Changing a nanobody against Bacillus subtilis YlbN

The starting design is a nanobody modelled against the uncharacterized protein YlbN from Bacillus subtilis, meeting it with all three binding loops (CDRs) and part of the framework. The structures and outcomes here come from computation, not from measurements of binding.

The target sequence, possibly a single domain: MKWTIYQLHQMPKQSFEFDETVELNELTKLNSDIRRISPVRVKGRADIKSKQVSFDFTISGEMLLPCSRTLVDVPYPFEISTKELFIFHHTDDIEDDDVHIVEDDTIDITPIVKEEILLEIPMQIFCESEQEKGAAPQEGKDWQVISEEDKKNQVDPRLAALEKLLKQDDES

The starting design: QLQLVESGGGLVQAGGSMRLSCAASGSLSLKAAGWHRQAPGKQRELVAAIAGGATAYDDSVKGRFTISRDNTKNTVYLQMNSLKVEDTAVYYCARLLLLLSRPYYWGQGTQVTVSS

Residues are numbered sequentially along each chain, not by an antibody scheme. In CDR3, Arg95 forms salt bridges with target Glu84 and Glu116, while Leu98 and Leu99 rest against target helices. CDR1 lies over target Leu119 and Glu120. CDR2 alanines and framework Leu46 cover the target helix bearing Leu162, Leu165 and Leu166.

What happens if the binder changes serine 27 to valine in CDR1 and leucine 97 to histidine in CDR3? Ser27 grazes target Ser81, Thr82 and Lys83, and Leu97 brushes target His100 and Glu115. Predicted binding is weaker. The new design cannot be placed reliably, so contacts offer no explanation, and this result cannot separate the two changes.

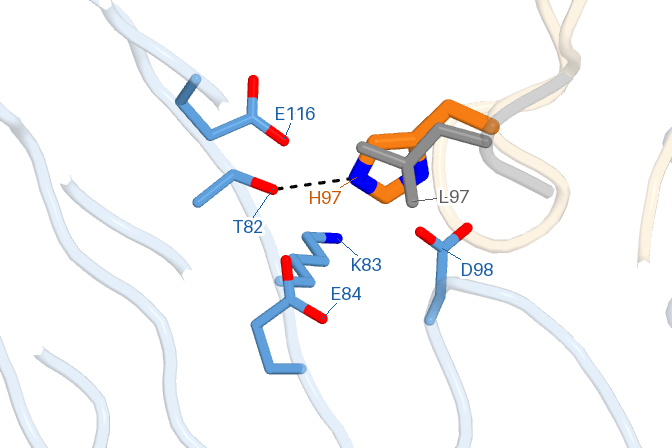
Leucine 97 to histidine near target Glu84, Asp98 and Glu116, with the old binder laid onto the new pose, the old side chain gray, the new one orange and target residues blue. Only one of the repeated predictions is pictured each time, with dashes for its possible hydrogen bonds; the discussion ignores those that don't recur across predictions.

What about serine 29 to asparagine, where CDR1 lightly meets target Thr82 and Glu116? Computed binding is about the same, so the starting design stays. Asn29 hydrogen-bonds to target Glu84 and Glu116, but binder Lys31 and Ala32 lose their hold on the target's Leu119 and Glu120 patch, perhaps cancelling the gain.

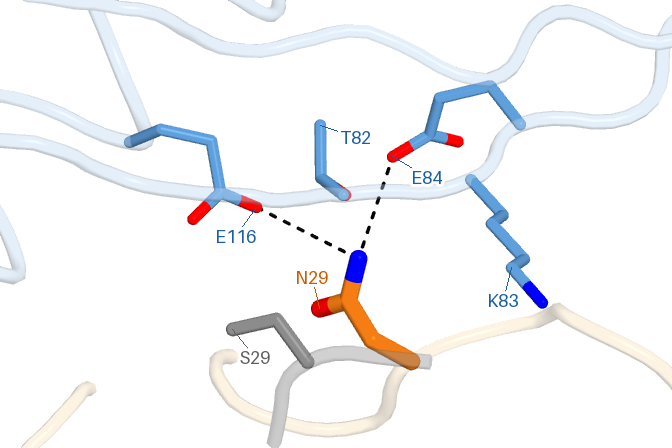
Serine 29 to asparagine, with target Thr82, Glu84 and Glu116.

Does serine 27 to histidine matter, given the serine's faint contact with the target strand from Ser81 to Lys83? The prediction hardly moves, and the change is dropped. The pose is too uncertain to say what the ring does.

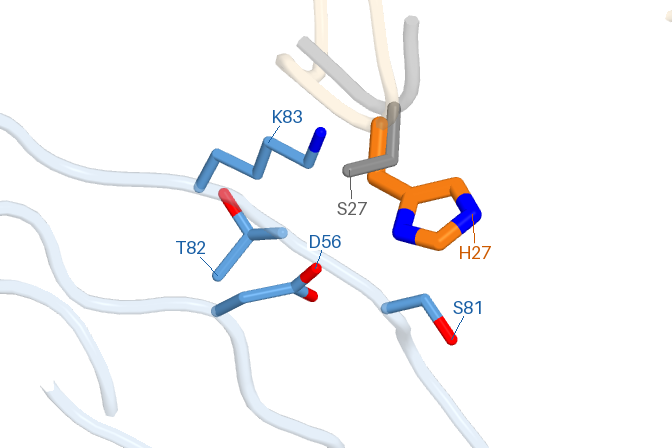
Serine 27 to histidine, with target Asp56, Ser81, Thr82 and Lys83.

How does serine 29 to asparagine fare alongside tyrosine 104 to alanine? Ser29 skims target Thr82 and Glu116, while Tyr104 in CDR3 hydrogen-bonds to target Glu84 and leans on Val99 and His100. The pair comes out ahead in the prediction and becomes the best design so far. Asn29 hydrogen-bonds to target Glu116, Ala104 just reaches target Asp98, and binder Leu96 and Leu98 gain packing against target Leu165 and Glu115, respectively. Since Asn29 alone makes little difference, the alanine seems to be the deciding addition, possibly because removing the ring lets CDR3 settle closer.

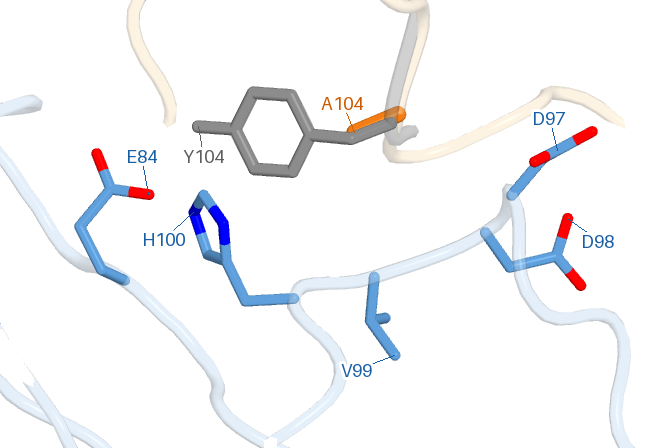
Tyrosine 104 to alanine, with target Glu84, Asp98, Val99 and His100.

With both changes in place, what does serine 101 to aspartate do? This CDR3 serine sits at the fringe of target Lys164, Leu165 and Gln168. Expected affinity is essentially unchanged, and serine stays. Asp101 forms a salt bridge with target Lys164, but binder Ala32 and Trp106 lose contacts, and a peripheral charge pair may barely repay the cost of shedding water.

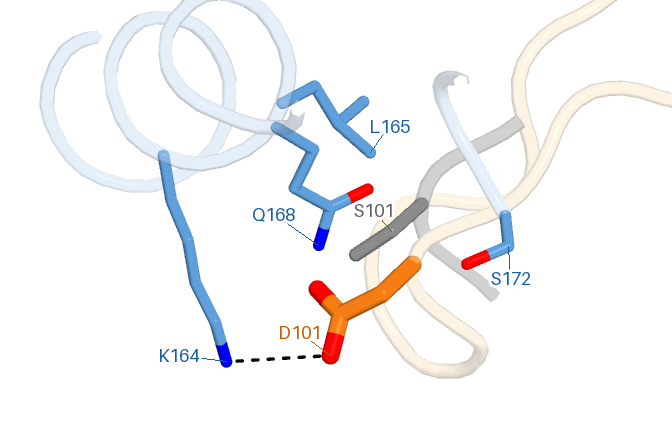
Serine 101 to aspartate, with target Lys164, Leu165 and Gln168.

Binder Leu97 now rests against target His100, so what follows from leucine 97 to phenylalanine? Computed binding probably goes down, and the change is not kept. The ring reaches target Glu115 as well as His100, but CDR2's Ala49 and Ala54 lose target Leu162 and Arg158. Accommodating the extra bulk may shift the binder.

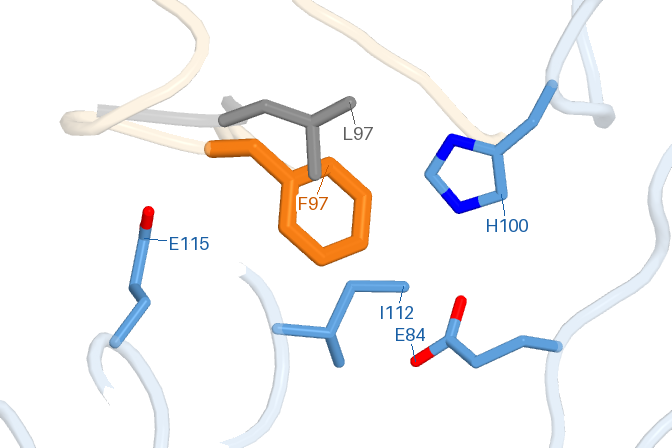
Leucine 97 to phenylalanine, with target His100, Ile112 and Glu115.

And leucine 97 to histidine alone, at that same contact with target His100? This design is inferior by the score. His97 keeps the contact and hydrogen-bonds to target Asp98, yet binder Tyr105 loses its hydrogen bond to the backbone of target Leu85 and its packing with Val99. A flexible leucine may fit here with less disturbance than either ring.

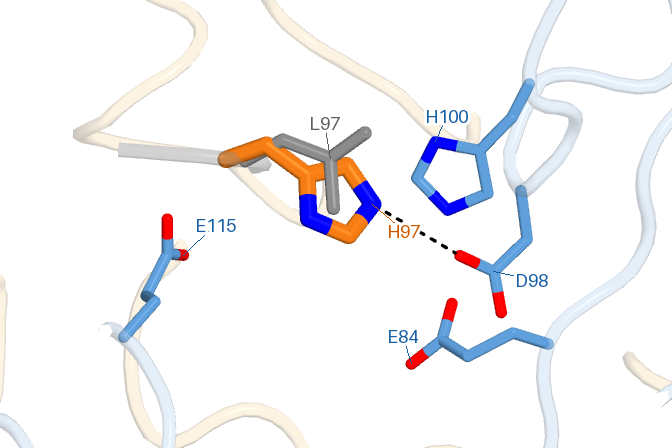
Leucine 97 to histidine, with target Asp98, His100 and Glu115.

What comes of glycine 53 to glutamate, where CDR2 only just meets target Met123 and Arg158? Predicted binding holds level, so glycine remains. Glu53 lies against target Met123 but makes no salt bridge with Arg158, which may be why the charge adds little.

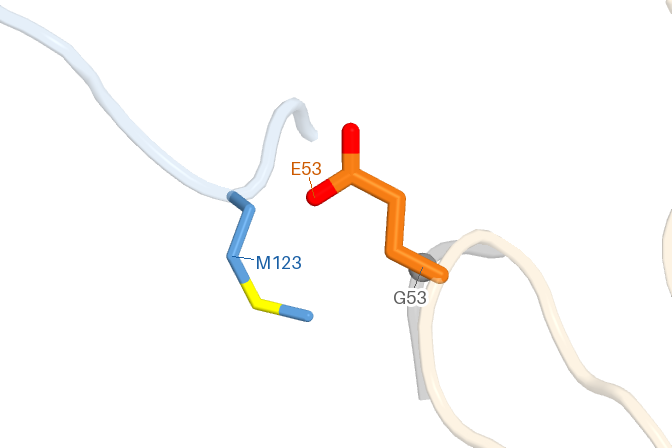
Glycine 53 to glutamate, with target Met123.

How does CDR3 take leucine 99 to phenylalanine? Leu99 nestles against target Lys114, Glu115 and Leu118, and its backbone hydrogen-bonds to Glu115. The design probably comes out behind in the prediction and is set aside. Phe99 keeps those contacts and adds target Leu30 and Pro111, so local packing does not explain the result. Elsewhere, binder Glu45 approaches target Asp170, a possible source of repulsion.

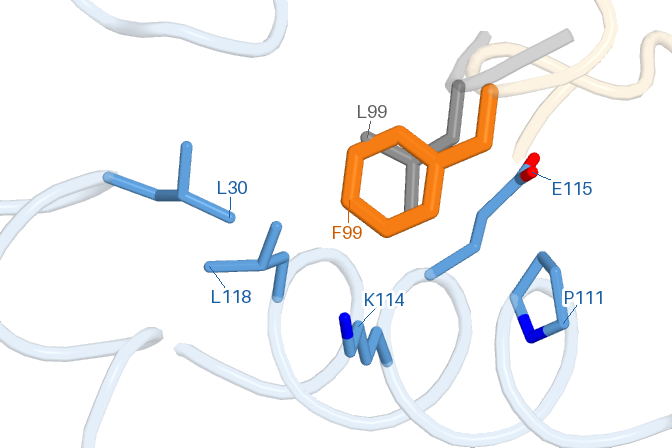
Leucine 99 to phenylalanine, with target Leu30, Pro111, Lys114, Glu115 and Leu118.

What if asparagine 29 to serine accompanies leucine 97 to histidine? Asn29 hydrogen-bonds to target Glu116, and Leu97 sits against target His100. The combination is expected to reduce affinity, and no dependable pose emerges. Histidine alone already lowers predicted binding, so this result says little about the serine.

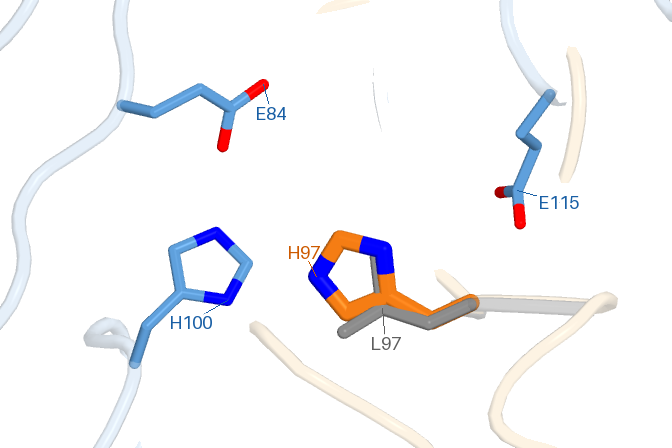
Leucine 97 to histidine, with target Glu84, His100 and Glu115.

Does leucine 28 to isoleucine make a difference, where CDR1 brushes target Lys83? The prediction is about even, and leucine stays. Ile28 meets that lysine just as lightly, suggesting that the branching of this side chain matters little.

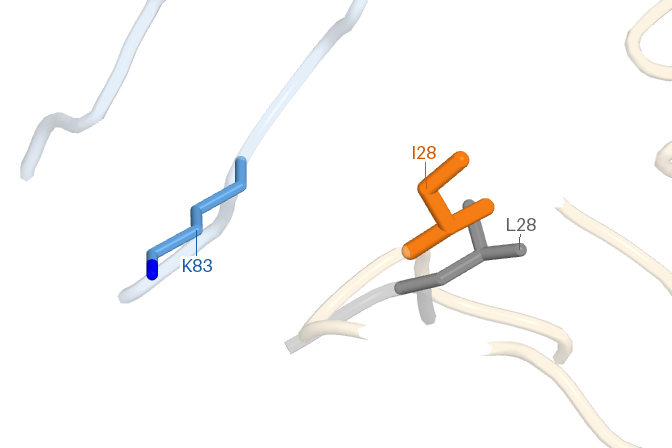
Leucine 28 to isoleucine, with target Lys83.

What is the effect of arginine 95 to asparagine, at the CDR3 position that pairs with target Glu84 and Glu116? Predicted binding is far weaker. There is no trustworthy pose to inspect, but a short, neutral amide presumably cannot replace the reach and positive charge that engage these glutamates.

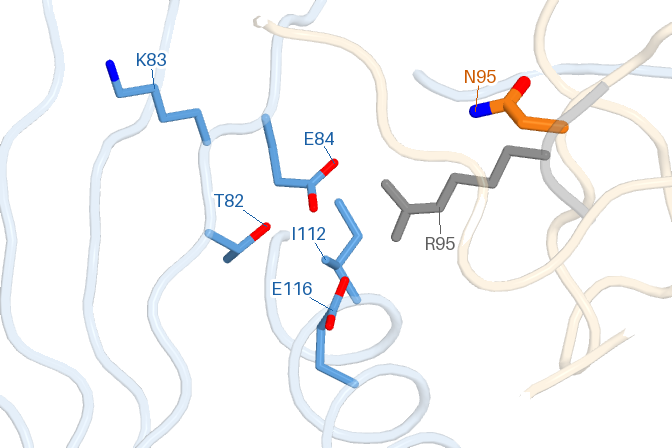
Arginine 95 to asparagine, with target Glu84, Ile112 and Glu116.

What about proline 103 to serine, at a CDR3 position with no steady target contact? Computed binding goes up, and Ser103 joins Asn29 and Ala104 in the best design so far. The serine only grazes target Asp97, too little to explain the gain. Releasing proline's backbone constraint may let the loop adopt a more suitable shape.

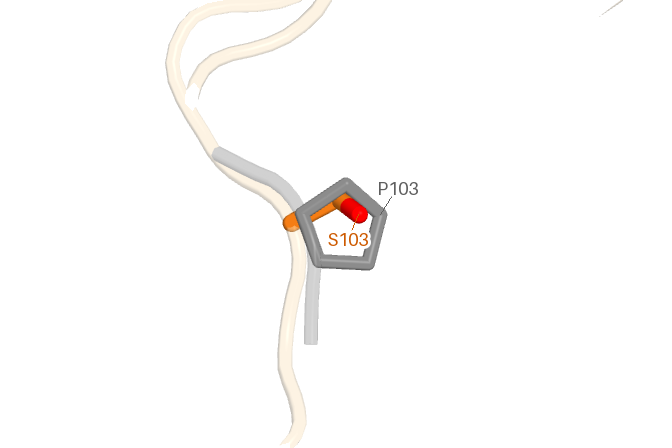
Proline 103 to serine, with no target residue near enough to draw.

How does this design respond to leucine 99 to tyrosine, where the leucine still meets target Lys114, Glu115 and Leu118? It falls behind in the prediction, so leucine is retained. Tyr99 touches target Glu115 and Leu118 but loses Lys114 and the backbone hydrogen bond, while binder Ala49 loses target Leu162. Together with the phenylalanine result, this suggests that the helix surface suits leucine better than a large aromatic ring.

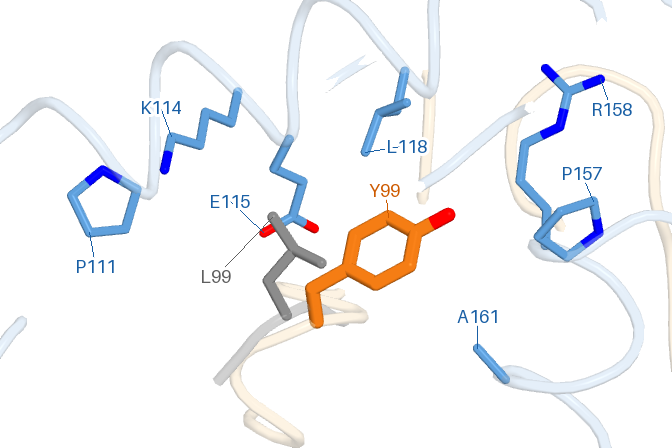
Leucine 99 to tyrosine, with target Lys114, Glu115 and Leu118.

What does asparagine 29 to serine do by itself, replacing a hydrogen-bond partner of target Glu116? It is expected to enhance affinity, and it is kept. Ser29 makes that hydrogen bond too, binder Lys31 gains a salt bridge to the same glutamate, and binder Ala104 and Tyr105 settle against target Val99 and His100. The smaller side chain may leave room for the lysine. Serine and asparagine fare alike in the starting design, so the preference seems to depend on the altered CDR3.

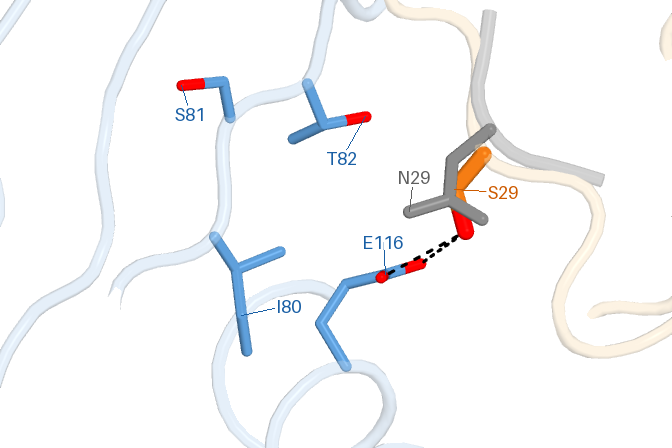
Asparagine 29 to serine, with target Ile80, Ser81, Thr82 and Glu116.

This is the best design overall: QLQLVESGGGLVQAGGSMRLSCAASGSLSLKAAGWHRQAPGKQRELVAAIAGGATAYDDSVKGRFTISRDNTKNTVYLQMNSLKVEDTAVYYCARLLLLLSRSAYWGQGTQVTVSS

It differs from the start only by proline 103 to serine and tyrosine 104 to alanine. Its predicted binding is far stronger, though the modelled interface is only moderately certain.

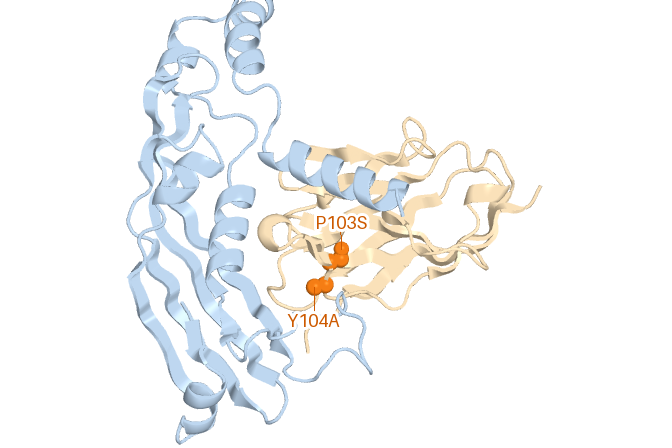
The whole final complex, with the target pale blue, the binder pale orange and side chains that differ from the start as orange spheres.

The predictions favor a binder that meets the target's glutamates with long, positive side chains, above all Arg95 at target Glu84 and Glu116. Binder Lys31 and a small hydrogen-bonding Ser29 also engage target Glu116. Leucine is preferred at binder position 97, against target His100, and at 99, against the helix bearing target Glu115 and Leu118. Binder Leu46, Leu96, Leu98 and the CDR2 alanines cover the target's leucine-rich helix, and binder Tyr105 hydrogen-bonds to target Glu84 and Leu85, although no design varies these positions.

The predictions also favor serine over proline at binder position 103 and, apparently, a small side chain at 104. They argue against losing Arg95 or placing aromatic rings at 97 and 99, and show no clear benefit from negative charges at 53 or 101, even where those add contacts.